Biochemist: The target is a DUF86 domain-containing protein from Methanospirillum: MKDDRVFIRHILDEVAFIIKEGKGLNYEDLVSNETLKRAVIRSLEIIGEATKNLSEDFRKKHPDIEWRELAGLRDKLIHHYFGINWKRVWDVIKNLIPEIEDKLRKISEE

The starting nanobody, numbered sequentially along its chain, is: EVQLVESGGGLVQAGGSLRLSCVASGIIVSKSWLAWYRQPPGNERDWVATIDGDFIIYADSVKGRFTVSRDNAKNTLYLQMNSLEPEDTATYYCWDVDNEIWGQGTLVTVSS

Predicted structure:
Amino acid sequence: MKDDRVFIRHILDEVAFIIKEGKGLNYEDLVSNETLKRAVIRSLEIIGEATKNLSEDFRKKHPDIEWRELAGLRDKLIHHYFGINWKRVWDVIKNLIPEIEDKLRKISEE
Amino acid sequence: EVQLVESGGGLVQAGGSLRLSCVASGIIVSKSWLAWYRQPPGNERDWVATIDGDFIIYADSVKGRFTVSRDNAKNTLYLQMNSLEPEDTATYYCWDVDNEIWGQGTLVTVSS
């Protein structure tokens, strides 16, 4: 794909969704809400897939973002046999995702 | 039976370096989702970094200054802290995400 900016928009949209839904959320609120659980996982999958489609040159221009880690989110969080590790999902959505929103927003506005 | 024991804290001047250790038992560090947190005096615990294998992420406040690594033979997680600032003063904890186990912490004091 030659349009890295489309993939950046997709990533930002999902990051913004996760941050919005995570405000004031505790772990028990997440794991007791089946609709939110499915939405969060889908957003993380979209983030990972869109990141994989970014050109190498684009990723090199923005080294302050953990592109490799974002691309690998699904494989790290979802086990084929055992399903989703929600404690790890929680770590990602509370710590990693908020750290990158501003950086992605600036990139999308360039 | 999971235990995490931090060490390596101490008093250091601004601009200095320290390396913290977290020795684990009851888990295998190379197969574990682990994190470093810190608690500044009078404040809540703040996330510092997370590691699982070659998946490593850092809080922006420490990125470029702190490095997480491990020694699998010693079953030990490390936090190398460079260019320390007074704002880095805190008790540092390692955290096992899956088992929800904290270490007892090691105090780092950075003087101006």
């Amino acid at each position: 794909m030659k349009d890295d900016r489309v993939f950046i928009r997709h990533i930002l949209d999902e990051v913004a969704f996760i941050i919005k839904e995570g405000k004031g959320l505790n772990y028990e609120d997440l794991v007791s809400n089946e609709t939110l659980k499915r939405a969060v996982i889908r957003s993380l999958e979209i983030i990972g897939e869109a990141t994989k489609n970014l050109s190498e040159d684009f990723r090199k221009k923005h080294p302050d973002i953990e592109w490799r880690e974002l691309a690998g989110l699904r494989d790290k969080l979802i086990h084929h046999y055992f399903g989703i590790n929600w404690k790890r999902v929680w770590d990602v959505i509370k710590n990693l995702i908020p750290e990158i929103e501003d950086k992605l927003r600036k990139i999308s506005e360039e | 039976e999971v235990q995490l024991v931090e060490s390596g804290g101490g008093l250091v001047q601004a601009g200095g370096s320290l390396r913290l250790s977290c020795v684990a038992s009851g888990i295998i560090v190379s197969k574990s989702w682990l994190a470093w947190y810190r608690q500044p005096p009078g404040n809540e615990r703040d996330w510092v970094a997370t590691i699982d294998g070659d998946f490593i992420i850092y809080a922006d406040s420490v990125k470029g200054r702190f490095t997480v690594s491990r020694d699998n033979a010693k079953n030990t997680l490390y936090l190398q802290m460079n260019s320390l600032e007074p704002e880095d003063t805190a008790t540092y904890y390692c955290w096992d995400v899956d088992n929800e186990i904290w270490g007892q912490g090691t105090l780092v004091t950075v003087s101006s």

Structural biologist: Every structure and binding change here is a computational prediction rather than an observation.

Biochemist: What happens with Phe55Gln + Ile57Leu + Ala59Phe + Glu100Asp in the nanobody?

Structural biologist: In CDR2, Phe55 rests against target Glu69, Leu73 and Lys76, Ile57 against target Glu66, Glu69 and Leu96, and Ala59 grazes target Glu99. CDR3's Glu100 forms a salt bridge with target Lys87. Predicted affinity is far lower. No reliable binding arrangement emerges, and no single change can be blamed.

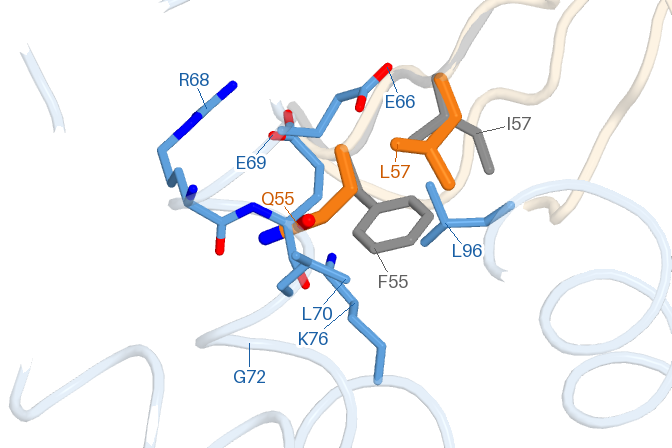
Phe55Gln and Ile57Leu overlaid on the earlier pose near target Glu69, Lys76 and Leu96, with old side chains gray, new ones orange and target residues blue. Each close-up shows one of several predicted models, with close polar atoms joined by dashes; a bond that most other predictions lack is treated as absent in the text.

Biochemist: What about Lys31Tyr?

Structural biologist: Lys31, in CDR1, has no lasting contact with the target. The mutant is expected to be a weaker binder. The tyrosine only brushes target Arg88, which doesn't explain the decline.

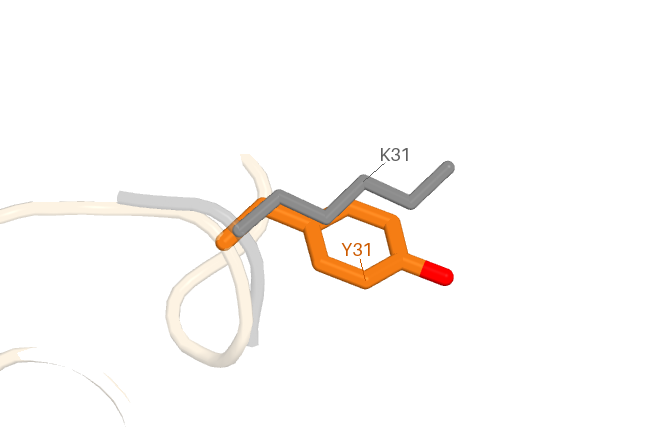
Lys31Tyr, with no target residue close enough to draw.

Biochemist: And Phe55Arg?

Structural biologist: This replaces the ring lying against target Glu69, Leu73 and Lys76. The calculation strongly disfavors it, leaving the complex uncertain. Arginine might pair with Glu69, but a flexible, charged chain probably suits Leu73 and the positive Lys76 poorly.

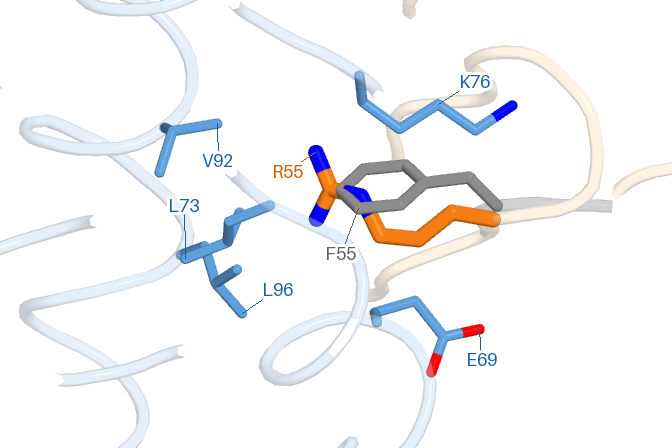
Phe55Arg overlaid on the earlier pose beside target Glu69, Leu73 and Lys76.

Biochemist: How does Ser32His + Trp33Phe + Ile57Leu + Val97Leu fare?

Structural biologist: In CDR1, Ser32 makes no consistent contact, while Trp33 nestles among target Lys76, Leu77, Arg88 and Val92 and hydrogen-bonds to target Asp91. Ile57 meets target Glu66, Glu69 and Leu96; CDR3's Val97 meets target Lys87, Arg88 and Asp91. The combination is expected to hurt greatly, with no dependable pose. Phenylalanine cannot supply tryptophan's hydrogen bond, though the other changes may contribute.

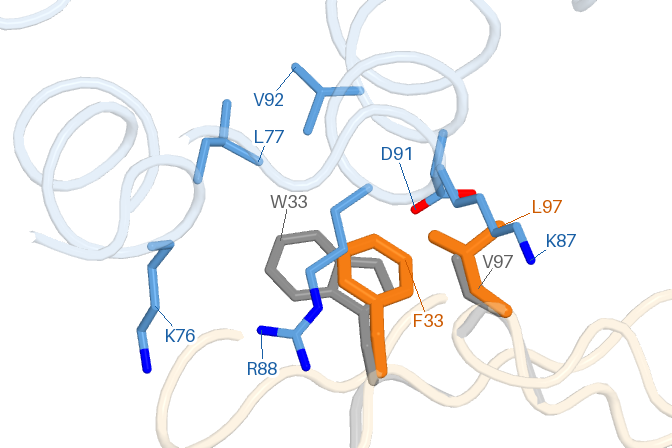
Trp33Phe and Val97Leu overlaid on the earlier pose near target Lys76, Arg88, Asp91 and Val92.

Biochemist: What does Asp98Pro do?

Structural biologist: Asp98, in CDR3, hydrogen-bonds to target Asn85, makes a backbone hydrogen bond with target Lys87 and pairs with target Arg88. Predicted affinity is much lower, and the nanobody cannot be placed reliably. Proline removes both the charge and the backbone NH, and may distort the loop.

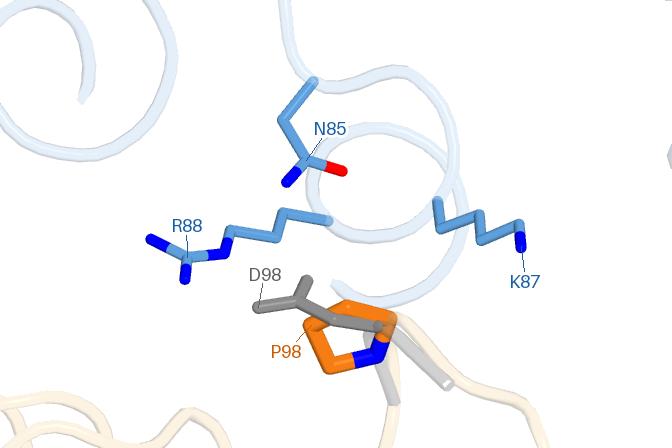
Asp98Pro overlaid on the earlier pose beside target Asn85, Lys87 and Arg88.

Biochemist: Suppose the only change is Trp33Tyr.

Structural biologist: Trp33 is the ring that bonds to target Asp91 amid target Lys76, Leu77, Arg88 and Val92. This mutant is expected to be a far weaker binder, and its placement is unresolved. Tyrosine can also donate a hydrogen bond, so the site probably needs the indole's breadth and the exact position of its NH.

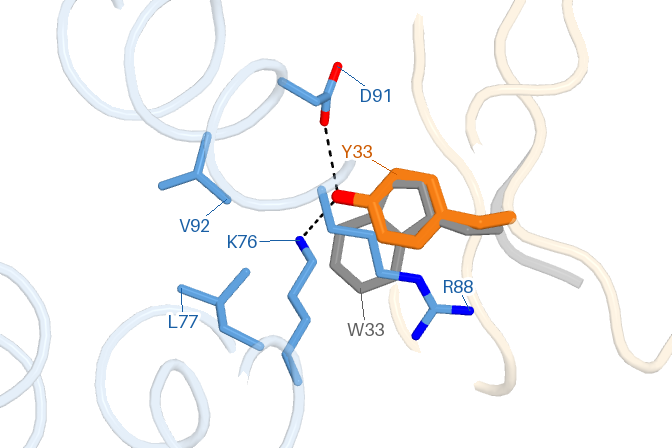
Trp33Tyr with target Lys76, Leu77, Arg88, Asp91 and Val92.

Biochemist: What about Thr50Val + Asp52Gly + Asp54Asn + Ile56Val, all in CDR2?

Structural biologist: Thr50 hydrogen-bonds to target Asp91, and Asp52 pairs with target Lys76. Asp54 holds target Arg68 through a salt bridge and a backbone hydrogen bond, while Ile56 skims target Glu66 and Glu69. The set is heavily disfavored by the calculation. No trustworthy complex forms, plausibly because the hydroxyl and the acidic groups disappear together.

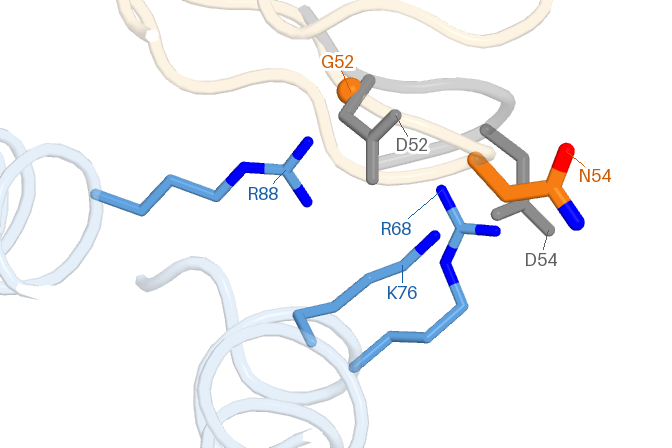
Asp54Asn and Asp52Gly overlaid on the earlier pose near target Arg68, Lys76 and Arg88.

Biochemist: And Asp54Pro by itself?

Structural biologist: It replaces the aspartate that engages target Arg68 by both charge and backbone. It is expected to hurt badly, with the binding mode left in doubt. Proline cannot form the salt bridge, and its rigid ring may reshape this part of CDR2.

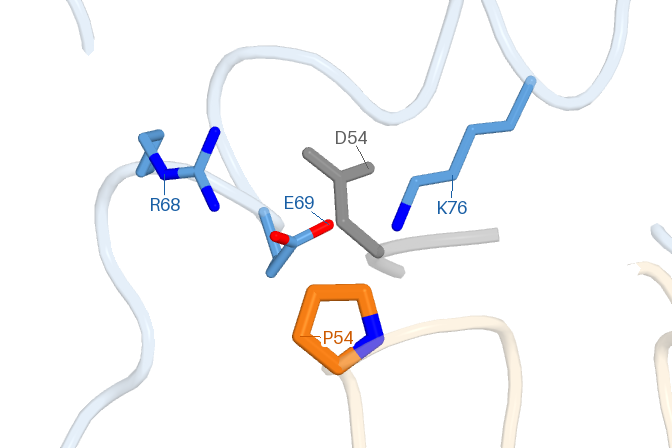
Asp54Pro near target Arg68, Glu69 and Lys76.

Biochemist: How does Phe55Trp come out?

Structural biologist: Phe55 covers target Glu69, Leu73 and Lys76. The mutant is expected to be a stronger binder and becomes the running best. Tryptophan keeps those neighbors and also reaches target Glu66 and Leu96. Its larger ring likely buries more of the leucines and the carbon stems of the charged residues.

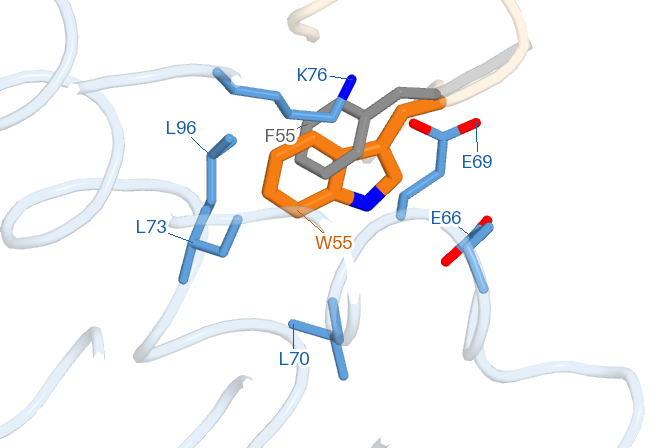
Phe55Trp, with the old binder overlaid on the new pose, near target Glu66, Glu69, Leu73, Lys76 and Leu96.

Biochemist: On that background, what about Asp52Glu + Ile56Val + Tyr58Arg + Asp98Glu?

Structural biologist: Asp52 pairs with target Lys76, Ile56 grazes target Glu66, and Tyr58, also in CDR2, grazes target Glu99. Asp98 bonds to target Asn85, Lys87 and Arg88. Predicted affinity is higher, so these changes join Trp55 in the running best.

Glu52 keeps its salt bridge, Val56 stays peripheral, and Arg58 gains a backbone hydrogen bond with target Glu66. Glu98 retains its bonds to target Asn85 and Arg88 and now lies against both, though the backbone bond to target Lys87 goes and the nanobody's Val97 loses contact with target Arg88. The longer acid and the new bond may both help, but their effects aren't separable.

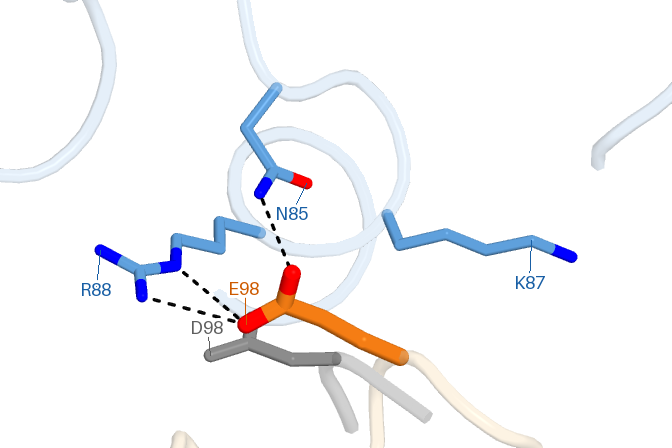
Asp98Glu beside target Asn85, Lys87 and Arg88.

Biochemist: What does Ile57Leu do on its own?

Structural biologist: Ile57 sits against target Glu66, Glu69 and Leu96. The change is disfavored by the calculation. Leucine touches the same residues, so the contacts give no explanation; isoleucine's branching near the backbone may simply fit better.

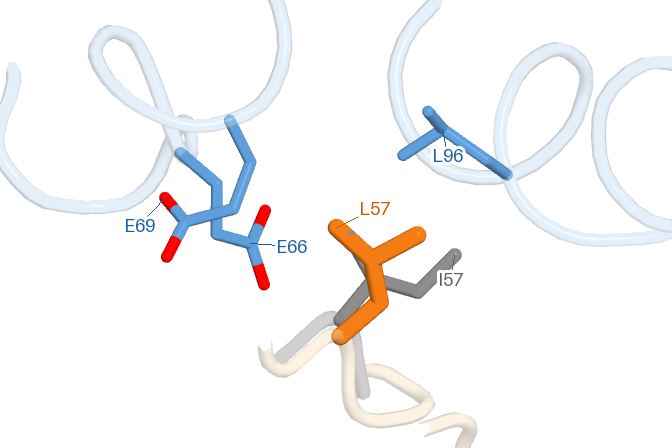
Ile57Leu beside target Glu66, Glu69 and Leu96.

Biochemist: And Ile57Lys?

Structural biologist: The isoleucine's neighbors are target Leu96 and the acidic Glu66 and Glu69. Predicted affinity is far lower, with no convincing docked arrangement. Despite the nearby acids, this spot seems to need compact nonpolar bulk, and burying a charge against Leu96 could be costly.

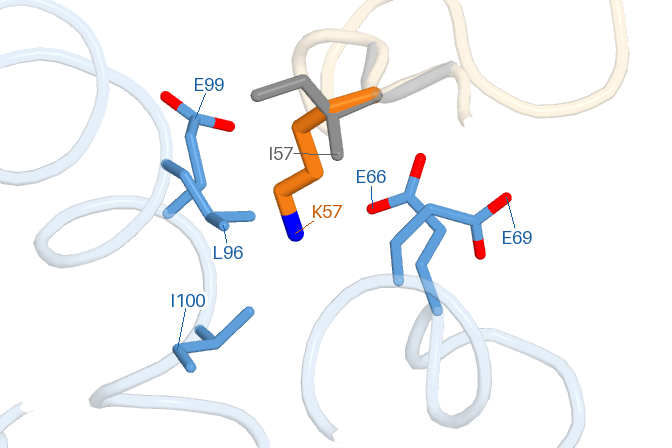
Ile57Lys overlaid on the earlier pose near target Glu66, Glu69, Leu96 and Glu99.

Biochemist: Take Asp54Met + Ile57Phe + Arg58Gly + Glu98Gln.

Structural biologist: In the running best, Asp54 has only its backbone bond to target Arg68. Ile57 contacts target Glu66, Glu69 and Leu96, Arg58 bonds to target Glu66, and Glu98 engages target Asn85 and Arg88. The mutant is expected to be a weaker binder.

Met54 preserves the backbone bond, and the nanobody's Val56 gains one with target Glu69. But Phe57 loses target Glu69, Gly58 merely brushes target Glu66, and Gln98 keeps only the hydrogen bond to target Asn85. Those losses, including the salt bridge, probably outweigh the gain.

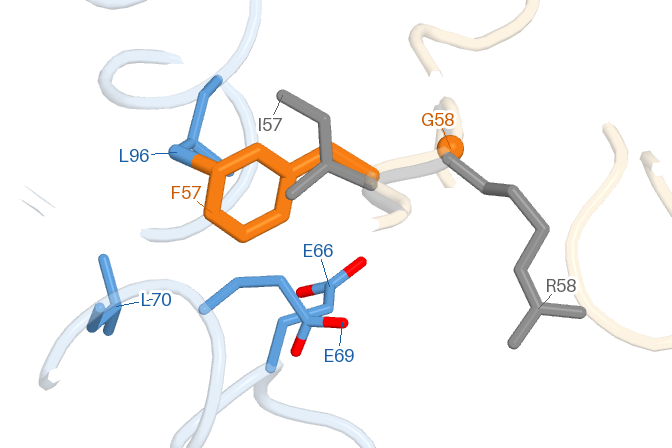
Ile57Phe and Arg58Gly near target Glu66, Glu69 and Leu96.

Biochemist: What happens with Trp55Arg?

Structural biologist: Trp55 now leans on target Glu69 and Lys76 and hydrogen-bonds to that glutamate's backbone. The change is expected to hurt severely, and no pose is credible. As when arginine replaces phenylalanine here, a positive chain seems a poor substitute for an aromatic face.

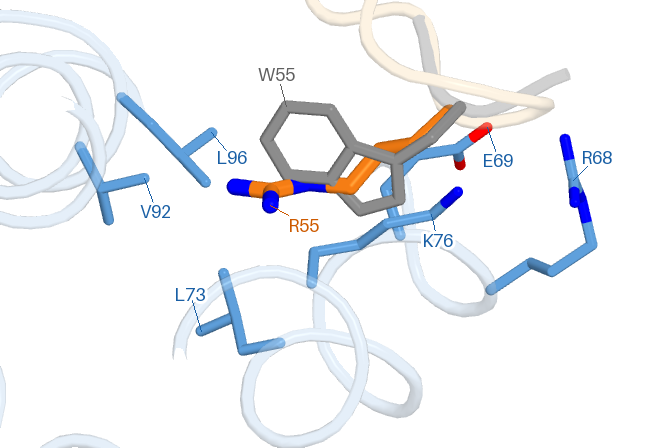
Trp55Arg overlaid on the earlier pose near target Glu69, Leu73 and Lys76.

Biochemist: How about Asp54Leu + Arg58Lys + Glu98Leu + Glu100Asp?

Structural biologist: Asp54 and Arg58 make backbone bonds with target Arg68 and Glu66, respectively. Glu98 engages target Asn85 and Arg88, and Glu100 pairs with target Lys87. Predicted affinity is much lower, and the complex is poorly defined. Removing one CDR3 acid and shortening another could loosen the grip on that basic patch, though the CDR2 changes may matter too.

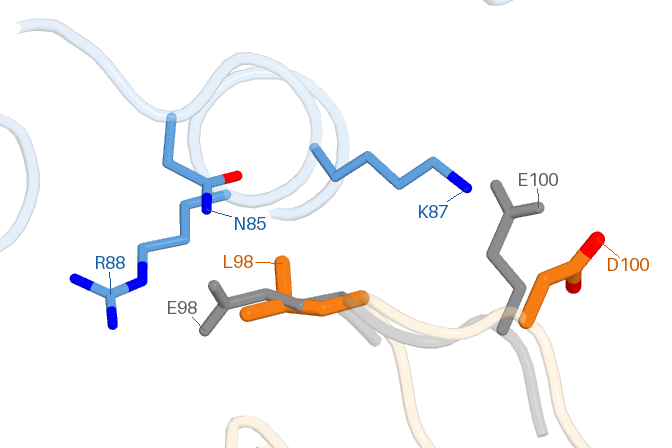
Glu98Leu and Glu100Asp near target Asn85, Lys87 and Arg88.

Biochemist: What does Asp54Pro do in the present running best?

Structural biologist: Here Asp54 contributes its backbone hydrogen bond with target Arg68. The calculation strongly disfavors the mutant. That bond vanishes and Pro54 only skims target Glu69, although the nanobody's Glu52 settles against target Lys76. With no salt bridge to lose here, and methionine able to keep the bond, backbone geometry is the likely problem.

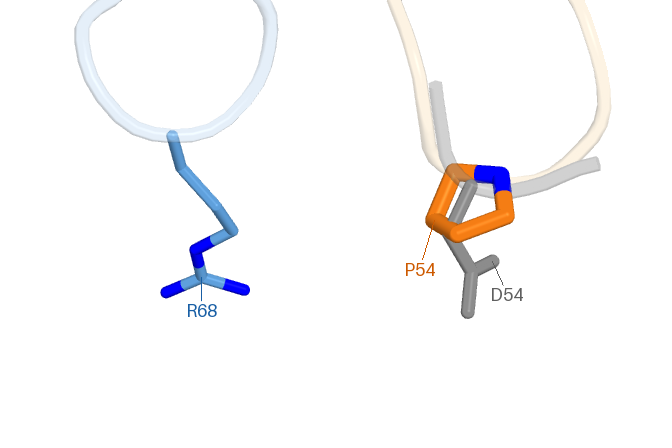
Asp54Pro beside target Arg68.

Biochemist: And Arg58Lys alone?

Structural biologist: Arg58 has the backbone hydrogen bond with target Glu66. Predicted affinity is lower. Lysine loses that bond and just grazes target Glu99, while the nanobody's Trp55 picks up target Leu96. Positive charge alone seems insufficient; arginine may help position the backbone.

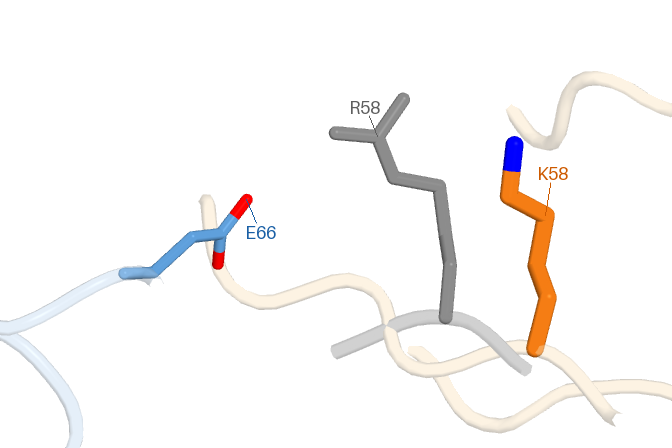
Arg58Lys beside target Glu66.

Biochemist: What about Ile57Thr?

Structural biologist: Ile57 fills the space by target Glu66, Glu69 and Leu96. The mutant is expected to be a weaker binder. Threonine keeps the latter two but loses Glu66. Elsewhere in the nanobody, Glu52 gains contact with target Arg88, Trp55 with target Leu96, and Arg58 forms a salt bridge with target Glu66. Those apparently don't compensate for a smaller, more polar residue, even one branched like isoleucine.

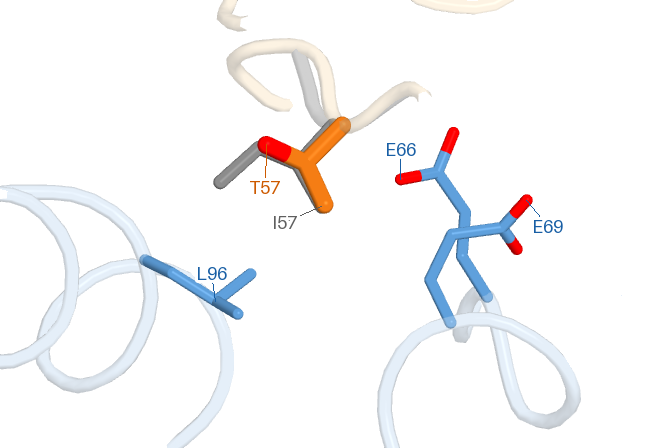
Ile57Thr beside target Glu66, Glu69 and Leu96.

Biochemist: Which design is best overall?

Structural biologist: The one carrying Asp52Glu + Phe55Trp + Ile56Val + Tyr58Arg + Asp98Glu. Its predicted affinity is far higher than the starting nanobody's, and its interface is modelled with confidence. Its sequence is: EVQLVESGGGLVQAGGSLRLSCVASGIIVSKSWLAWYRQPPGNERDWVATIEGDWVIRADSVKGRFTVSRDNAKNTLYLQMNSLEPEDTATYYCWDVENEIWGQGTLVTVSS

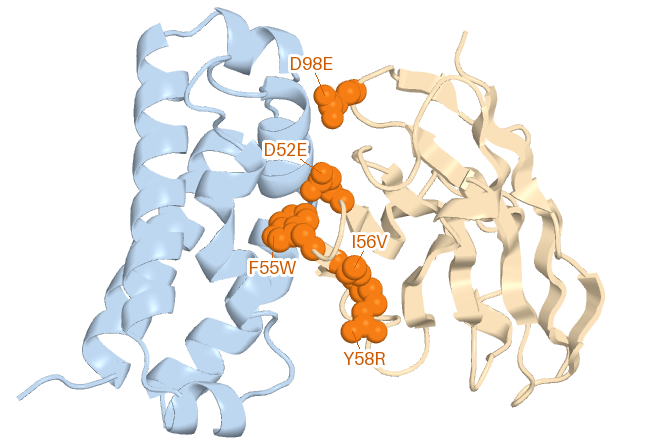
The whole final complex, with the target pale blue, the nanobody pale orange and side chains differing from the start as orange spheres.

Biochemist: So what does this target want from a binder?

Structural biologist: The predictions favor tryptophan at nanobody position 33, against target Lys76, Arg88 and Val92 and bonded to target Asp91. They favor another at 55, over target Glu69 and Lys76, and isoleucine at 57, by target Leu96.

Around these, the favored design has acids at 52, 98 and 100, facing target Lys76, Arg88 and Lys87, respectively. Nanobody Asp54 and Arg58 supply backbone bonds with target Arg68 and Glu66, and Thr50 bonds to target Asp91. Framework residues Tyr37, Trp47, Asp60 and Lys63 also contact the target, around its Asn95, Glu99, Lys103 and Glu66, but their preferences are untested.

The calculations argue against proline at nanobody positions 54 or 98, a smaller ring at 33, and positive charge at 55 or 57, even with target glutamates nearby. Conservative swaps deserve caution too, since leucine at 57 and lysine at 58 each lower predicted affinity.